# Fitting an antibody to the KH domain of uS3

The surface this antibody covers combines strands, loops and helical segments, with hydrophobic side chains lying among charged ones. It belongs to the KH type-2 domain of small ribosomal subunit protein uS3 from Encephalitozoon cuniculi.

Target sequence: LKEFFEKALVNEGFSTMELRMQETPIKIILKVAKPHEAIGEKKFRLRQFQHLAAQRLEVPDESVEIVVEKVH

Starting antibody Fv: VH: QVQLVQSGAEVKKPGASVKVSCKASGYTFTDRNINWMRQAPGQGLEWMGWILPDLGIAKYADKFQGRVTFTLDTSISTAYMELSRLRSDDTAVYYCARGAYGDDDRAYWGQGTLVTVSS VL: DVVMTQSPLSLPVTLGQPASISCRSSQSVLYSYGYNYLHWYLQKPGQSPQLLIYKGSNRASGVPDRFSGSGSGTDFTLKISRVEAEDVGVYYCMQFAQVPITFGQGTKLEIK

The predicted pose of the binder on its target:
Amino acid sequence: LKEFFEKALVNEGFSTMELRMQETPIKIILKVAKPHEAIGEKKFRLRQFQHLAAQRLEVPDESVEIVVEKVH
Amino acid sequence: QVQLVQSGAEVKKPGASVKVSCKASGYTFTDRNINWMRQAPGQGLEWMGWILPDLGIAKYADKFQGRVTFTLDTSISTAYMELSRLRSDDTAVYYCARGAYGDDDRAYWGQGTLVTVSS
Amino acid sequence: DVVMTQSPLSLPVTLGQPASISCRSSQSVLYSYGYNYLHWYLQKPGQSPQLLIYKGSNRASGVPDRFSGSGSGTDFTLKISRVEAEDVGVYYCMQFAQVPITFGQGTKLEIK
């Protein structure tokens, strides 16, 4: 999962991924240099990331929350 | 053919720990989550948590937080569940399972491991 | 947590007669793409649970067509059109829409 985001967000300056499995919903925190570009227009890219992560975790999309944070 | 084979029954004293193994075959071990459940005698099923084999990251049910640890040996396609500070009410059959996912997947459960905790 | 409530908890049935088991969830399990994240399991005496119905209404491979699942959202029903001796055991509904994964209390089906 981390390797996927690392490759997918290379142009957005991917730094780290944090997976908070104990939260409800499950949180995936992506720290990138360019959060706006990682989220995409109307959050389309963010929803795609949510769907792919949910499939890997074997849960519905709504059980996963992607949080994009800026790294300085 | 997908198969999950668990280690044999164990008898333990209160305060001890137990480690149950679950060997998977018939699929790529890192592709699917492994769930752990238990069933006390005459009781219903209780989910203990799961582990993501490719990341080695686990989620534990709140009831077991701090007492249970899930681990892996991916080189032999084996998952482990260790439960510490055993009490008599931990007597149960413990199961590993690969749940159904996708359109027509079957669920696969290990044969169960009886852990008896008695003084 | 999503609480799963089954009824009845004990179900004596005459061979050849129909049986029906209800499962209700405290929150909807109807999620992405219109799927209900609910399975039905049968645990025959001395065995591990086996999958009967996945995603609310789909029969698992090898399950006889006398078994059917229906319902959506919060209310689900498992039906057996003609109970056979091999159907004896405890039936569980399970939701996997939210963690923690939760099971109903079980319904023990017996031949009377």
């Amino acid at each position: 999962l981390k390797e996927f985001f690392e490759k997918a967000l290379v142009n957005e300056g991917f730094s780290t991924m944090e997976l908070r499995m104990q939260e409800t919903p499950i949180k995936i925190i992506l720290k990138v240099a360019k959060p706006h570009e990682a989220i995409g227009e109307k959050k389309f890219r963010l929803r795609q990331f949510q769907h792919l992560a949910a499939q890997r975790l074997e849960v519905p999309d709504e059980s996963v929350e992607i949080v994009v944070e800026k790294v300085h | 053919q997908v198969q999950l084979v668990q280690s044999g029954a164990e008898v333990k004293k209160p305060g001890a720990s137990v480690k149950v193994s679950c060997k998977a075959s018939g699929y790529t071990f890192t592709d699917r989550n492994i769930n752990w459940m238990r069933q006390a005698p005459g009781q219903g099923l209780e989910w203990m948590g799961w582990i993501l084999p490719d990341l080695g990251i686990a989620k534990y049910a709140d009831k077991f937080q701090g007492r249970v640890t899930f681990t892996l040996d991916t080189s032999i396609s084996t998952a482990y569940m260790e439960l510490s500070r055993l009490r008599s009410d931990d007597t149960a059959v413990y199961y590993c399972a690969r749940g159904a996912y996708g359109d027509d997947d079957r669920a696969y459960w290990g044969q169960g491991t009886l852990v008896t905790v008695s003084s | 947590d999503v609480v799963m409530t089954q009824s009845p908890l004990s179900l004596p049935v005459t061979l050849g007669q129909p049986a029906s088991i209800s499962c209700r969830s405290s929150q909807s399990v109807l999620y992405s793409y219109g799927y209900n994240y609910l399975h039905w399991y049968l645990q025959k005496p001395g065995q591990s649970p086996q999958l009967l119905i996945y995603k609310g209404s789909n029969r698992a491979s090898g399950v006889p067509d006398r078994f059917s699942g229906s319902g959506s959202g919060t209310d689900f029903t498992l039906k057996i059109s003609r109970v056979e001796a091999e159907d004896v055991g405890v039936y569980y509904c399970m939701q996997f829409a939210q963690v923690p994964i939760t099971f109903g209390q079980g319904t023990k089906l017996e031949i009377k």

Antibody residues are marked HC (heavy chain) or LC (light chain), and unmarked residues are the target's. Numbering is sequential along each chain. Every step mutates the parent sequence, the best design so far. All structures and outcomes come from computation, not from experiment.

## Step 1: LC Y31R

The starting antibody cannot be placed reliably on the target, so the contacts of LC Tyr31 in CDR-L1 are unknown. What does arginine do here?

Result: The design ranks far better and becomes the parent sequence. It now has a defined pose, with LC Arg31 against Pro60 and Glu62. A positive charge probably suits this acidic neighbourhood, although no salt bridge appears.

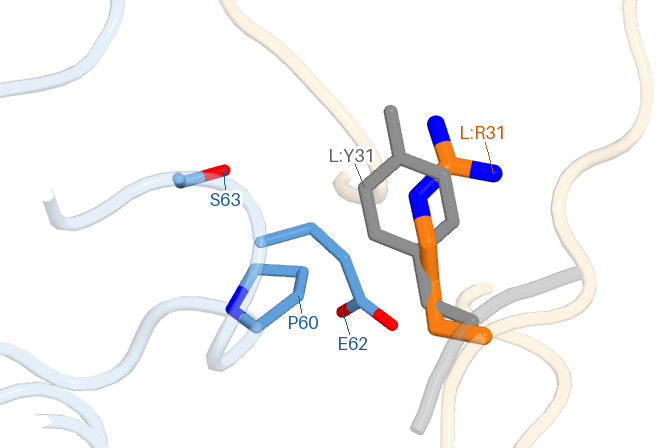
LC Y31R near Pro60, Glu62 and Ser63, with the old side chain gray, the new one orange and target residues blue. In every panel, a dashed line is a polar contact in that particular model; a bond that most other predictions lack is treated as absent in the text.

## Step 2: HC W50L, HC D54V, LC S32Y, LC F96T

HC Trp50 rests on Met21 and Val59, HC Asp54 forms a salt bridge with Arg56, LC Ser32 hydrogen-bonds to Glu62, and LC Phe96 grazes Pro60. What if all four change?

Result: Computed binding goes down sharply, and no reliable pose remains. Removing two polar partners of charged target residues may contribute, but no mutation is isolated.

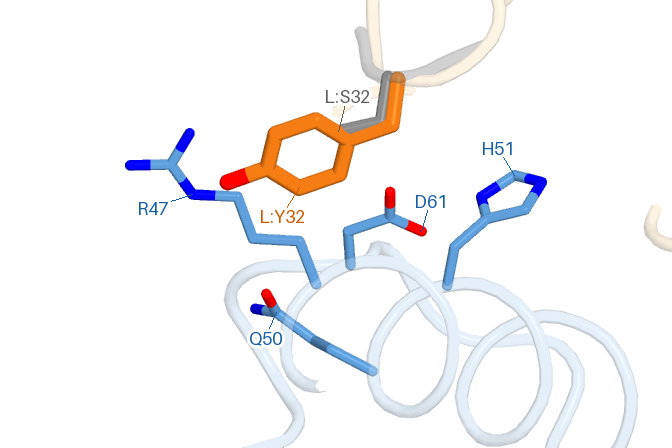
LC S32Y near Arg47, Gln50, His51 and Asp61, with the old binder laid onto the new pose.

## Step 3: HC L52V, HC I57V, LC Y33D, LC Y35N

HC Leu52 touches Met21 and Leu57, HC Ile57 touches Leu19 and Met21, and LC Tyr33 meets His51. LC Tyr35 has no stable contact. How do four smaller residues fare?

Result: They rank worse. HC Val52 loses Met21 and LC Asp33 loses His51, while HC Val57 keeps both partners. The lost packing may outweigh contacts gained elsewhere.

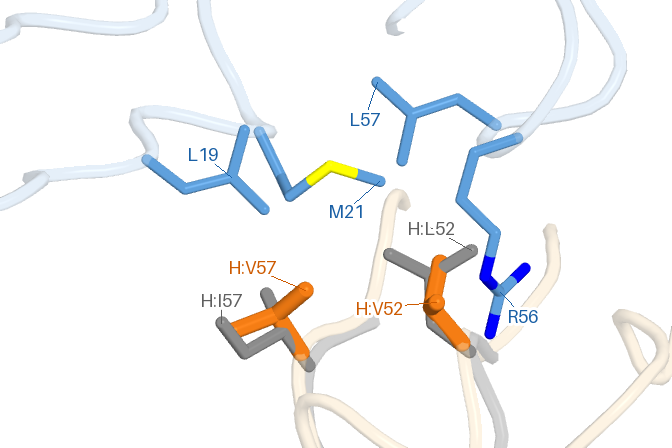
HC L52V and HC I57V with Leu19, Met21, Arg56 and Leu57.

## Step 4: HC K59R

In CDR-H2, HC Lys59 leans on Met21 and hydrogen-bonds to the backbone of Met21, Gln22 and Glu23. Does the kind of positive side chain matter?

Result: The mutation is predicted to be beneficial and is kept. HC Arg59 trades the Gln22 backbone bond for packing against that residue and adds a hydrogen bond to Thr24. Its broad, flat guanidinium group may fit this loop more closely.

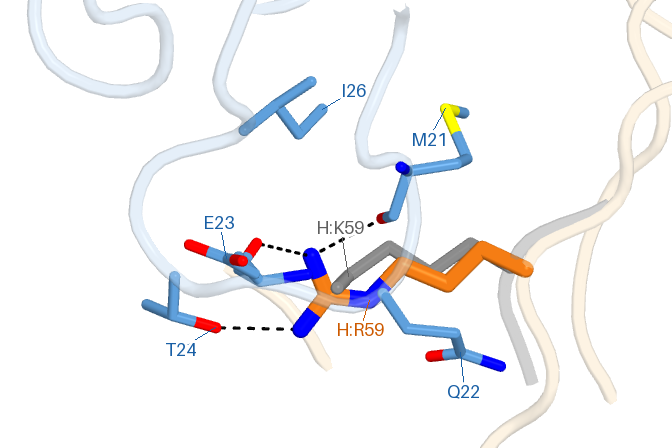
HC K59R beside Met21, Gln22, Glu23 and Thr24.

## Step 5: HC Y101F, HC A107D

In CDR-H3, HC Tyr101 hydrogen-bonds to the backbone of Ala54 and Val59 and lies against Gln55, Glu58 and Val59. HC Ala107 makes no lasting contact. What follows from removing a hydroxyl and adding a charge?

Result: The predicted effect is negative. HC Phe101 retains only Glu58, and HC Asp107 finds no partner. The lost backbone bonds are a likely cause, though the charge could also matter.

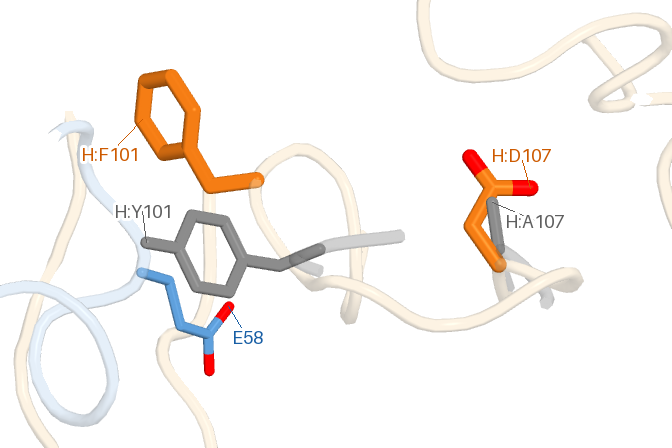
HC Y101F and HC A107D with Glu58, the old binder laid onto the new pose.

## Step 6: LC Y37M

LC Tyr37 sits against Pro60. What happens with a flexible methionine there?

Result: Computed binding goes down. LC Met37 still reaches Pro60, but some HC contacts disappear, including the bond from HC Arg59 to the Met21 backbone. An aromatic ring may seat the proline better and so steady the pose.

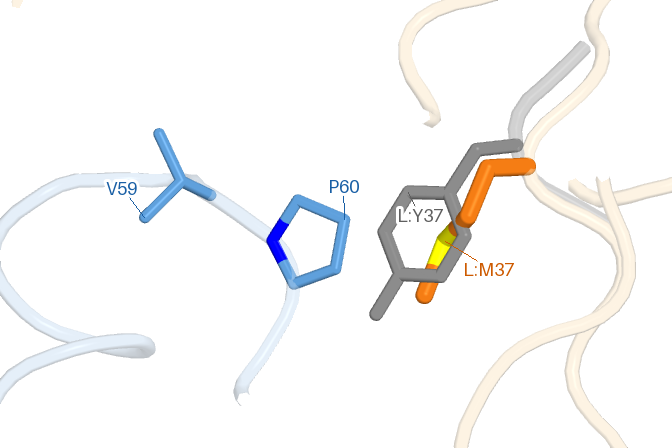
LC Y37M beside Val59 and Pro60.

## Step 7: HC L52W

HC Leu52 contacts the hydrophobic pair Met21 and Leu57. How does a much larger tryptophan compare?

Result: It is predicted to be neutral, and the parent sequence stays. HC Trp52 keeps both contacts, reaches Ile26 and bonds to the Leu57 backbone. Losses nearby, including the contact between HC Trp50 and Met21, may cancel these gains.

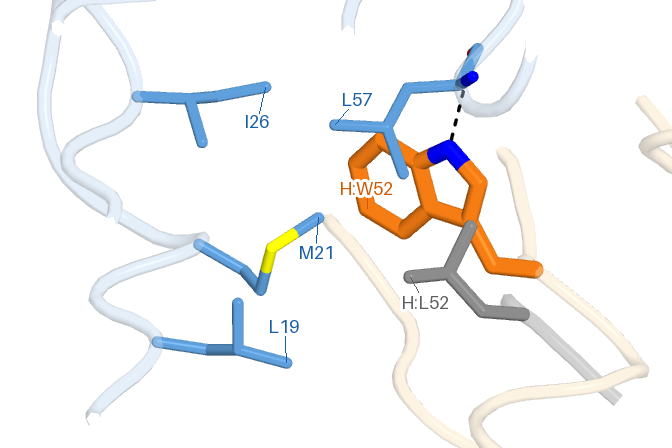
HC L52W among Leu19, Met21, Ile26 and Leu57.

## Step 8: HC W50M, HC Y101H

HC Trp50 covers Met21 and Val59, while HC Tyr101 bonds to the backbone of Ala54 and Val59. What comes of shrinking both?

Result: The pair ranks slightly better and is carried forward. HC Met50 keeps Met21, and HC His101 bonds to the Gln55 backbone while touching Gln55 and Glu58. The contacts do not readily explain the small gain.

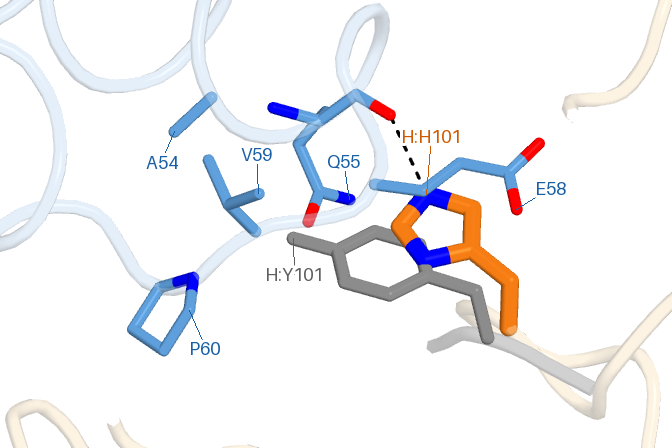
HC Y101H with Ala54, Gln55, Glu58 and Val59.

## Step 9: HC I57V, HC R59K, HC H101Y, LC R31A

HC Ile57 touches Leu19 and Met21, HC Arg59 holds Met21 through Thr24, HC His101 meets Gln55 and Glu58, and LC Arg31 lies on Pro60 and Glu62. How do these replacements add up?

Result: They are predicted to be strongly deleterious. LC Ala31 only brushes Glu62, HC Val57 loses Leu19, and HC Lys59 keeps the hydrogen bonds but not the packing against Met21 and Gln22. Steps 1 and 4 make the lost arginines the main suspects.

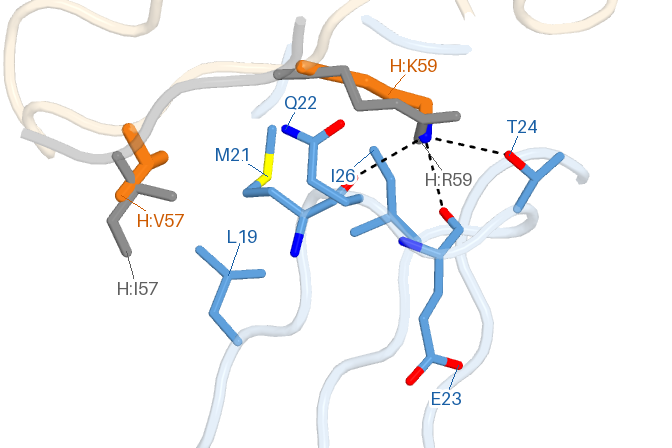
HC R59K and HC I57V near Leu19, Met21, Gln22 and Thr24.

## Step 10: LC A97M

LC Ala97 in CDR-L3 is just within reach of Pro60 and Ser63. What does a longer side chain do?

Result: The design ranks far worse and can no longer be placed with confidence. There may be too little room for methionine, since a light contact need not mean an empty pocket.

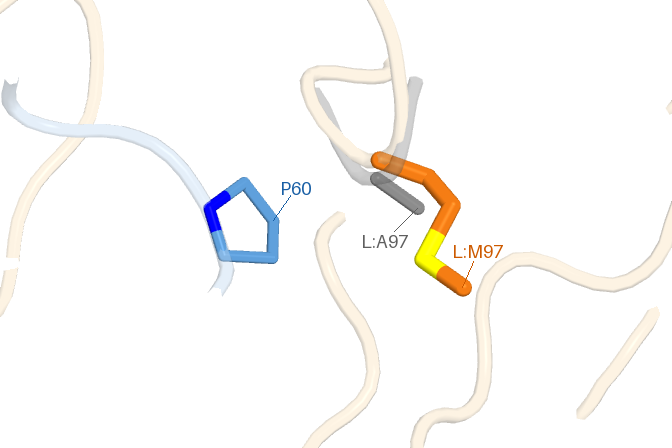
LC A97M beside Pro60.

## Step 11: HC L52Y, HC H101F

HC Leu52 rests on Met21 and Leu57, and HC His101 bonds to the Gln55 backbone. What do tyrosine and phenylalanine bring?

Result: Together they are predicted to be highly damaging. HC Tyr52 preserves both contacts, but HC Phe101 touches only Glu58. As in step 5, a ring unable to hydrogen-bond is the likelier cause.

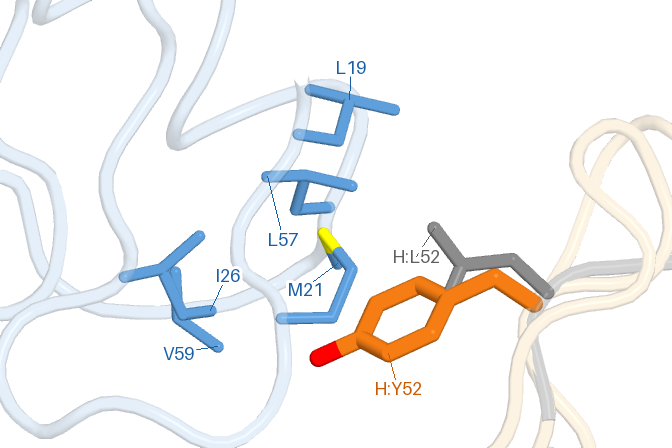
HC L52Y among Leu19, Met21, Ile26 and Leu57.

## Step 12: HC H101Y

HC His101 engages Gln55 and Glu58. What if it alone returns to tyrosine?

Result: Computed binding is about unchanged, so histidine stays. HC Tyr101 touches Gln55, Glu58 and Val59 and bonds to the Val59 backbone. Either polar ring seems to serve, perhaps because each finds a backbone partner.

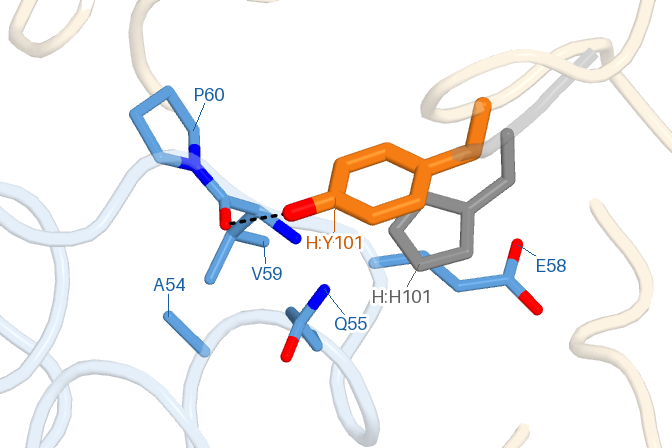
HC H101Y with Gln55, Glu58 and Val59.

## Step 13: HC T30I, HC L52Y, LC F96L, LC V99L

HC Leu52 contacts Met21 and Leu57, LC Phe96 skims Pro60, and HC Thr30 and LC Val99 lack steady partners. How does this combination fare?

Result: It is predicted to be advantageous, and all four mutations enter the parent sequence. HC Tyr52 keeps both contacts, reaches Leu1 and hydrogen-bonds to Arg56, while HC Asp54 gains a bond to the Leu1 backbone. The other new residues touch the target faintly at most. The tyrosine plausibly contributes, but it is not isolated and lacks these extra contacts in step 11.

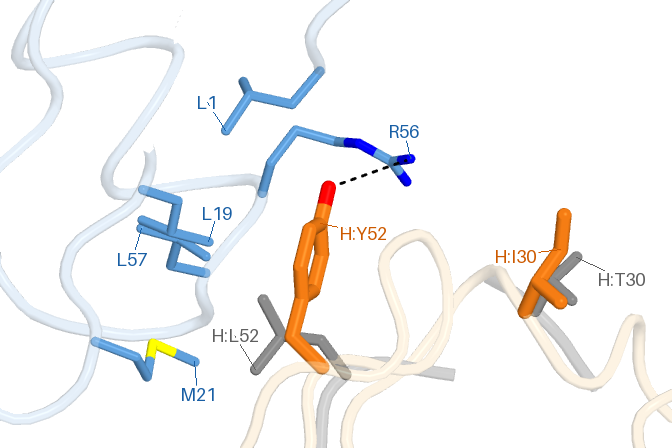
HC L52Y and HC T30I with Leu1, Met21, Arg56 and Leu57.

## Step 14: HC M50W

HC Met50 now only grazes Met21, Ile26, Leu57 and Val59. What does restoring tryptophan do?

Result: The design ranks about the same, and methionine remains. HC Trp50 presses on Val59, but the salt bridge from HC Asp54 to Arg56 is lost, possibly an even trade.

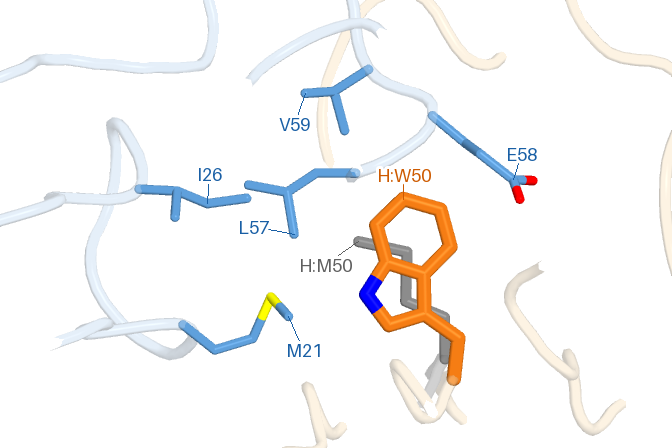
HC M50W near Met21, Ile26, Leu57 and Val59.

## Step 15: HC I57V

HC Ile57 lies across Leu19 and Met21. Does one carbon fewer matter?

Result: Valine is predicted to be tolerated, with no clear gain, and is not adopted. HC Val57 reaches both partners, which apparently suffices even though HC Leu55 loses Leu19 and HC Asp54 loses its salt bridge.

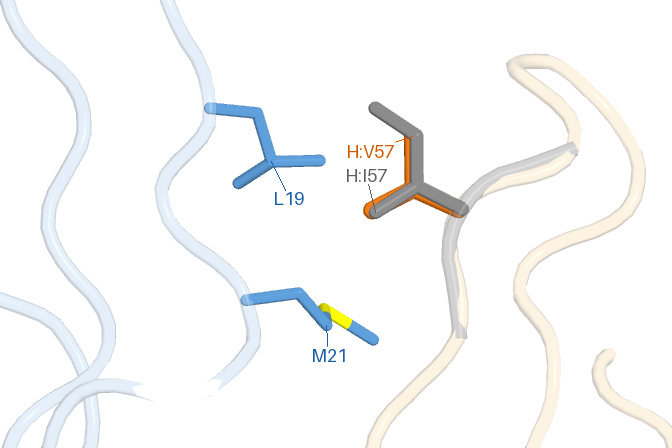
HC I57V beside Leu19 and Met21.

## Step 16: HC Y52I, HC R59F

HC Tyr52 touches Leu1, Met21 and Leu57 and bonds to Arg56, while HC Arg59 bonds to Met21, Glu23 and Thr24. What happens when both become nonpolar?

Result: The predicted effect is strongly negative, and the pose shifts. HC Ile52 scarcely reaches Leu57 and Val59, and HC Phe59 rests on Thr24 and Ile26. Neither side chain can hydrogen-bond, which probably contributes, though their effects cannot be separated.

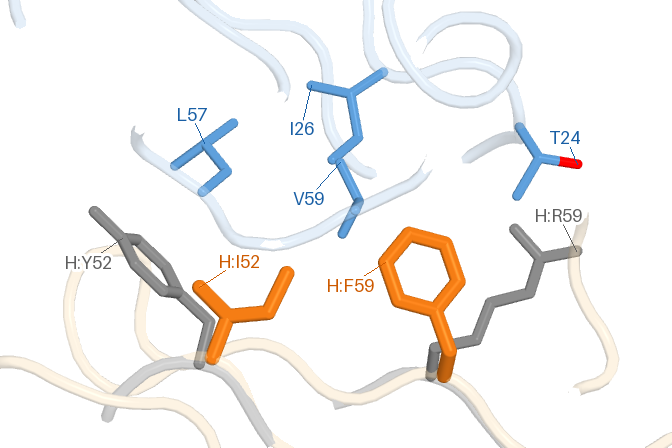
HC R59F and HC Y52I with Thr24, Ile26, Leu57 and Val59, the old binder laid onto the new pose.

## What this target wants

The best design comes from step 13. It ranks far better than the start, and its predicted interface is moderately confident. It carries HC T30I, W50M, L52Y, K59R and Y101H, with LC Y31R, F96L and V99L.

Final sequence: VH: QVQLVQSGAEVKKPGASVKVSCKASGYTFIDRNINWMRQAPGQGLEWMGMIYPDLGIARYADKFQGRVTFTLDTSISTAYMELSRLRSDDTAVYYCARGAHGDDDRAYWGQGTLVTVSS VL: DVVMTQSPLSLPVTLGQPASISCRSSQSVLRSYGYNYLHWYLQKPGQSPQLLIYKGSNRASGVPDRFSGSGSGTDFTLKISRVEAEDVGVYYCMQLAQLPITFGQGTKLEIK

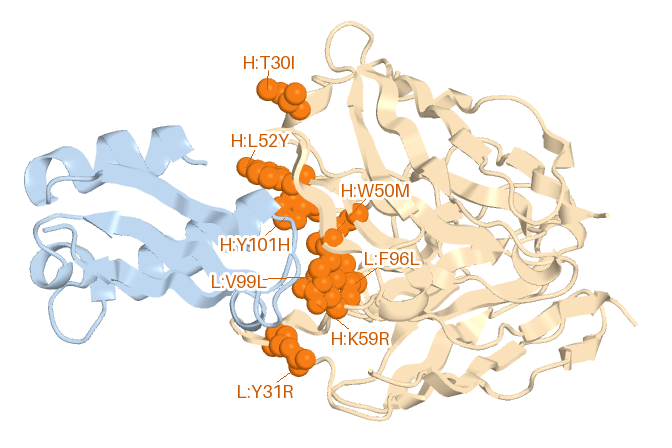
The final complex, with the target pale blue, the binder pale orange and side chains that differ from the start as orange spheres.

The predictions most clearly favor two arginines, each tested alone: LC Arg31 against Pro60 and Glu62, and HC Arg59 along Met21 through Thr24. They also favor the aromatic LC Tyr37 on Pro60 and a ring at HC 101 that can hydrogen-bond to the target backbone, either histidine or tyrosine.

Over Leu19, Met21 and Leu57, they favor hydrophobic cover with some freedom of shape: methionine or tryptophan at HC 50, and isoleucine or valine at HC 57. HC Tyr52 and HC Asp54 add polar contacts to Arg56, and LC Ser32 and LC Tyr33 bond to Glu62 and Asp61 respectively, though these residues are tested only in combinations.

The predictions argue against bulk at LC 97 and, less directly, against phenylalanine at HC 59 or HC 101 and beta-branched residues at HC 52.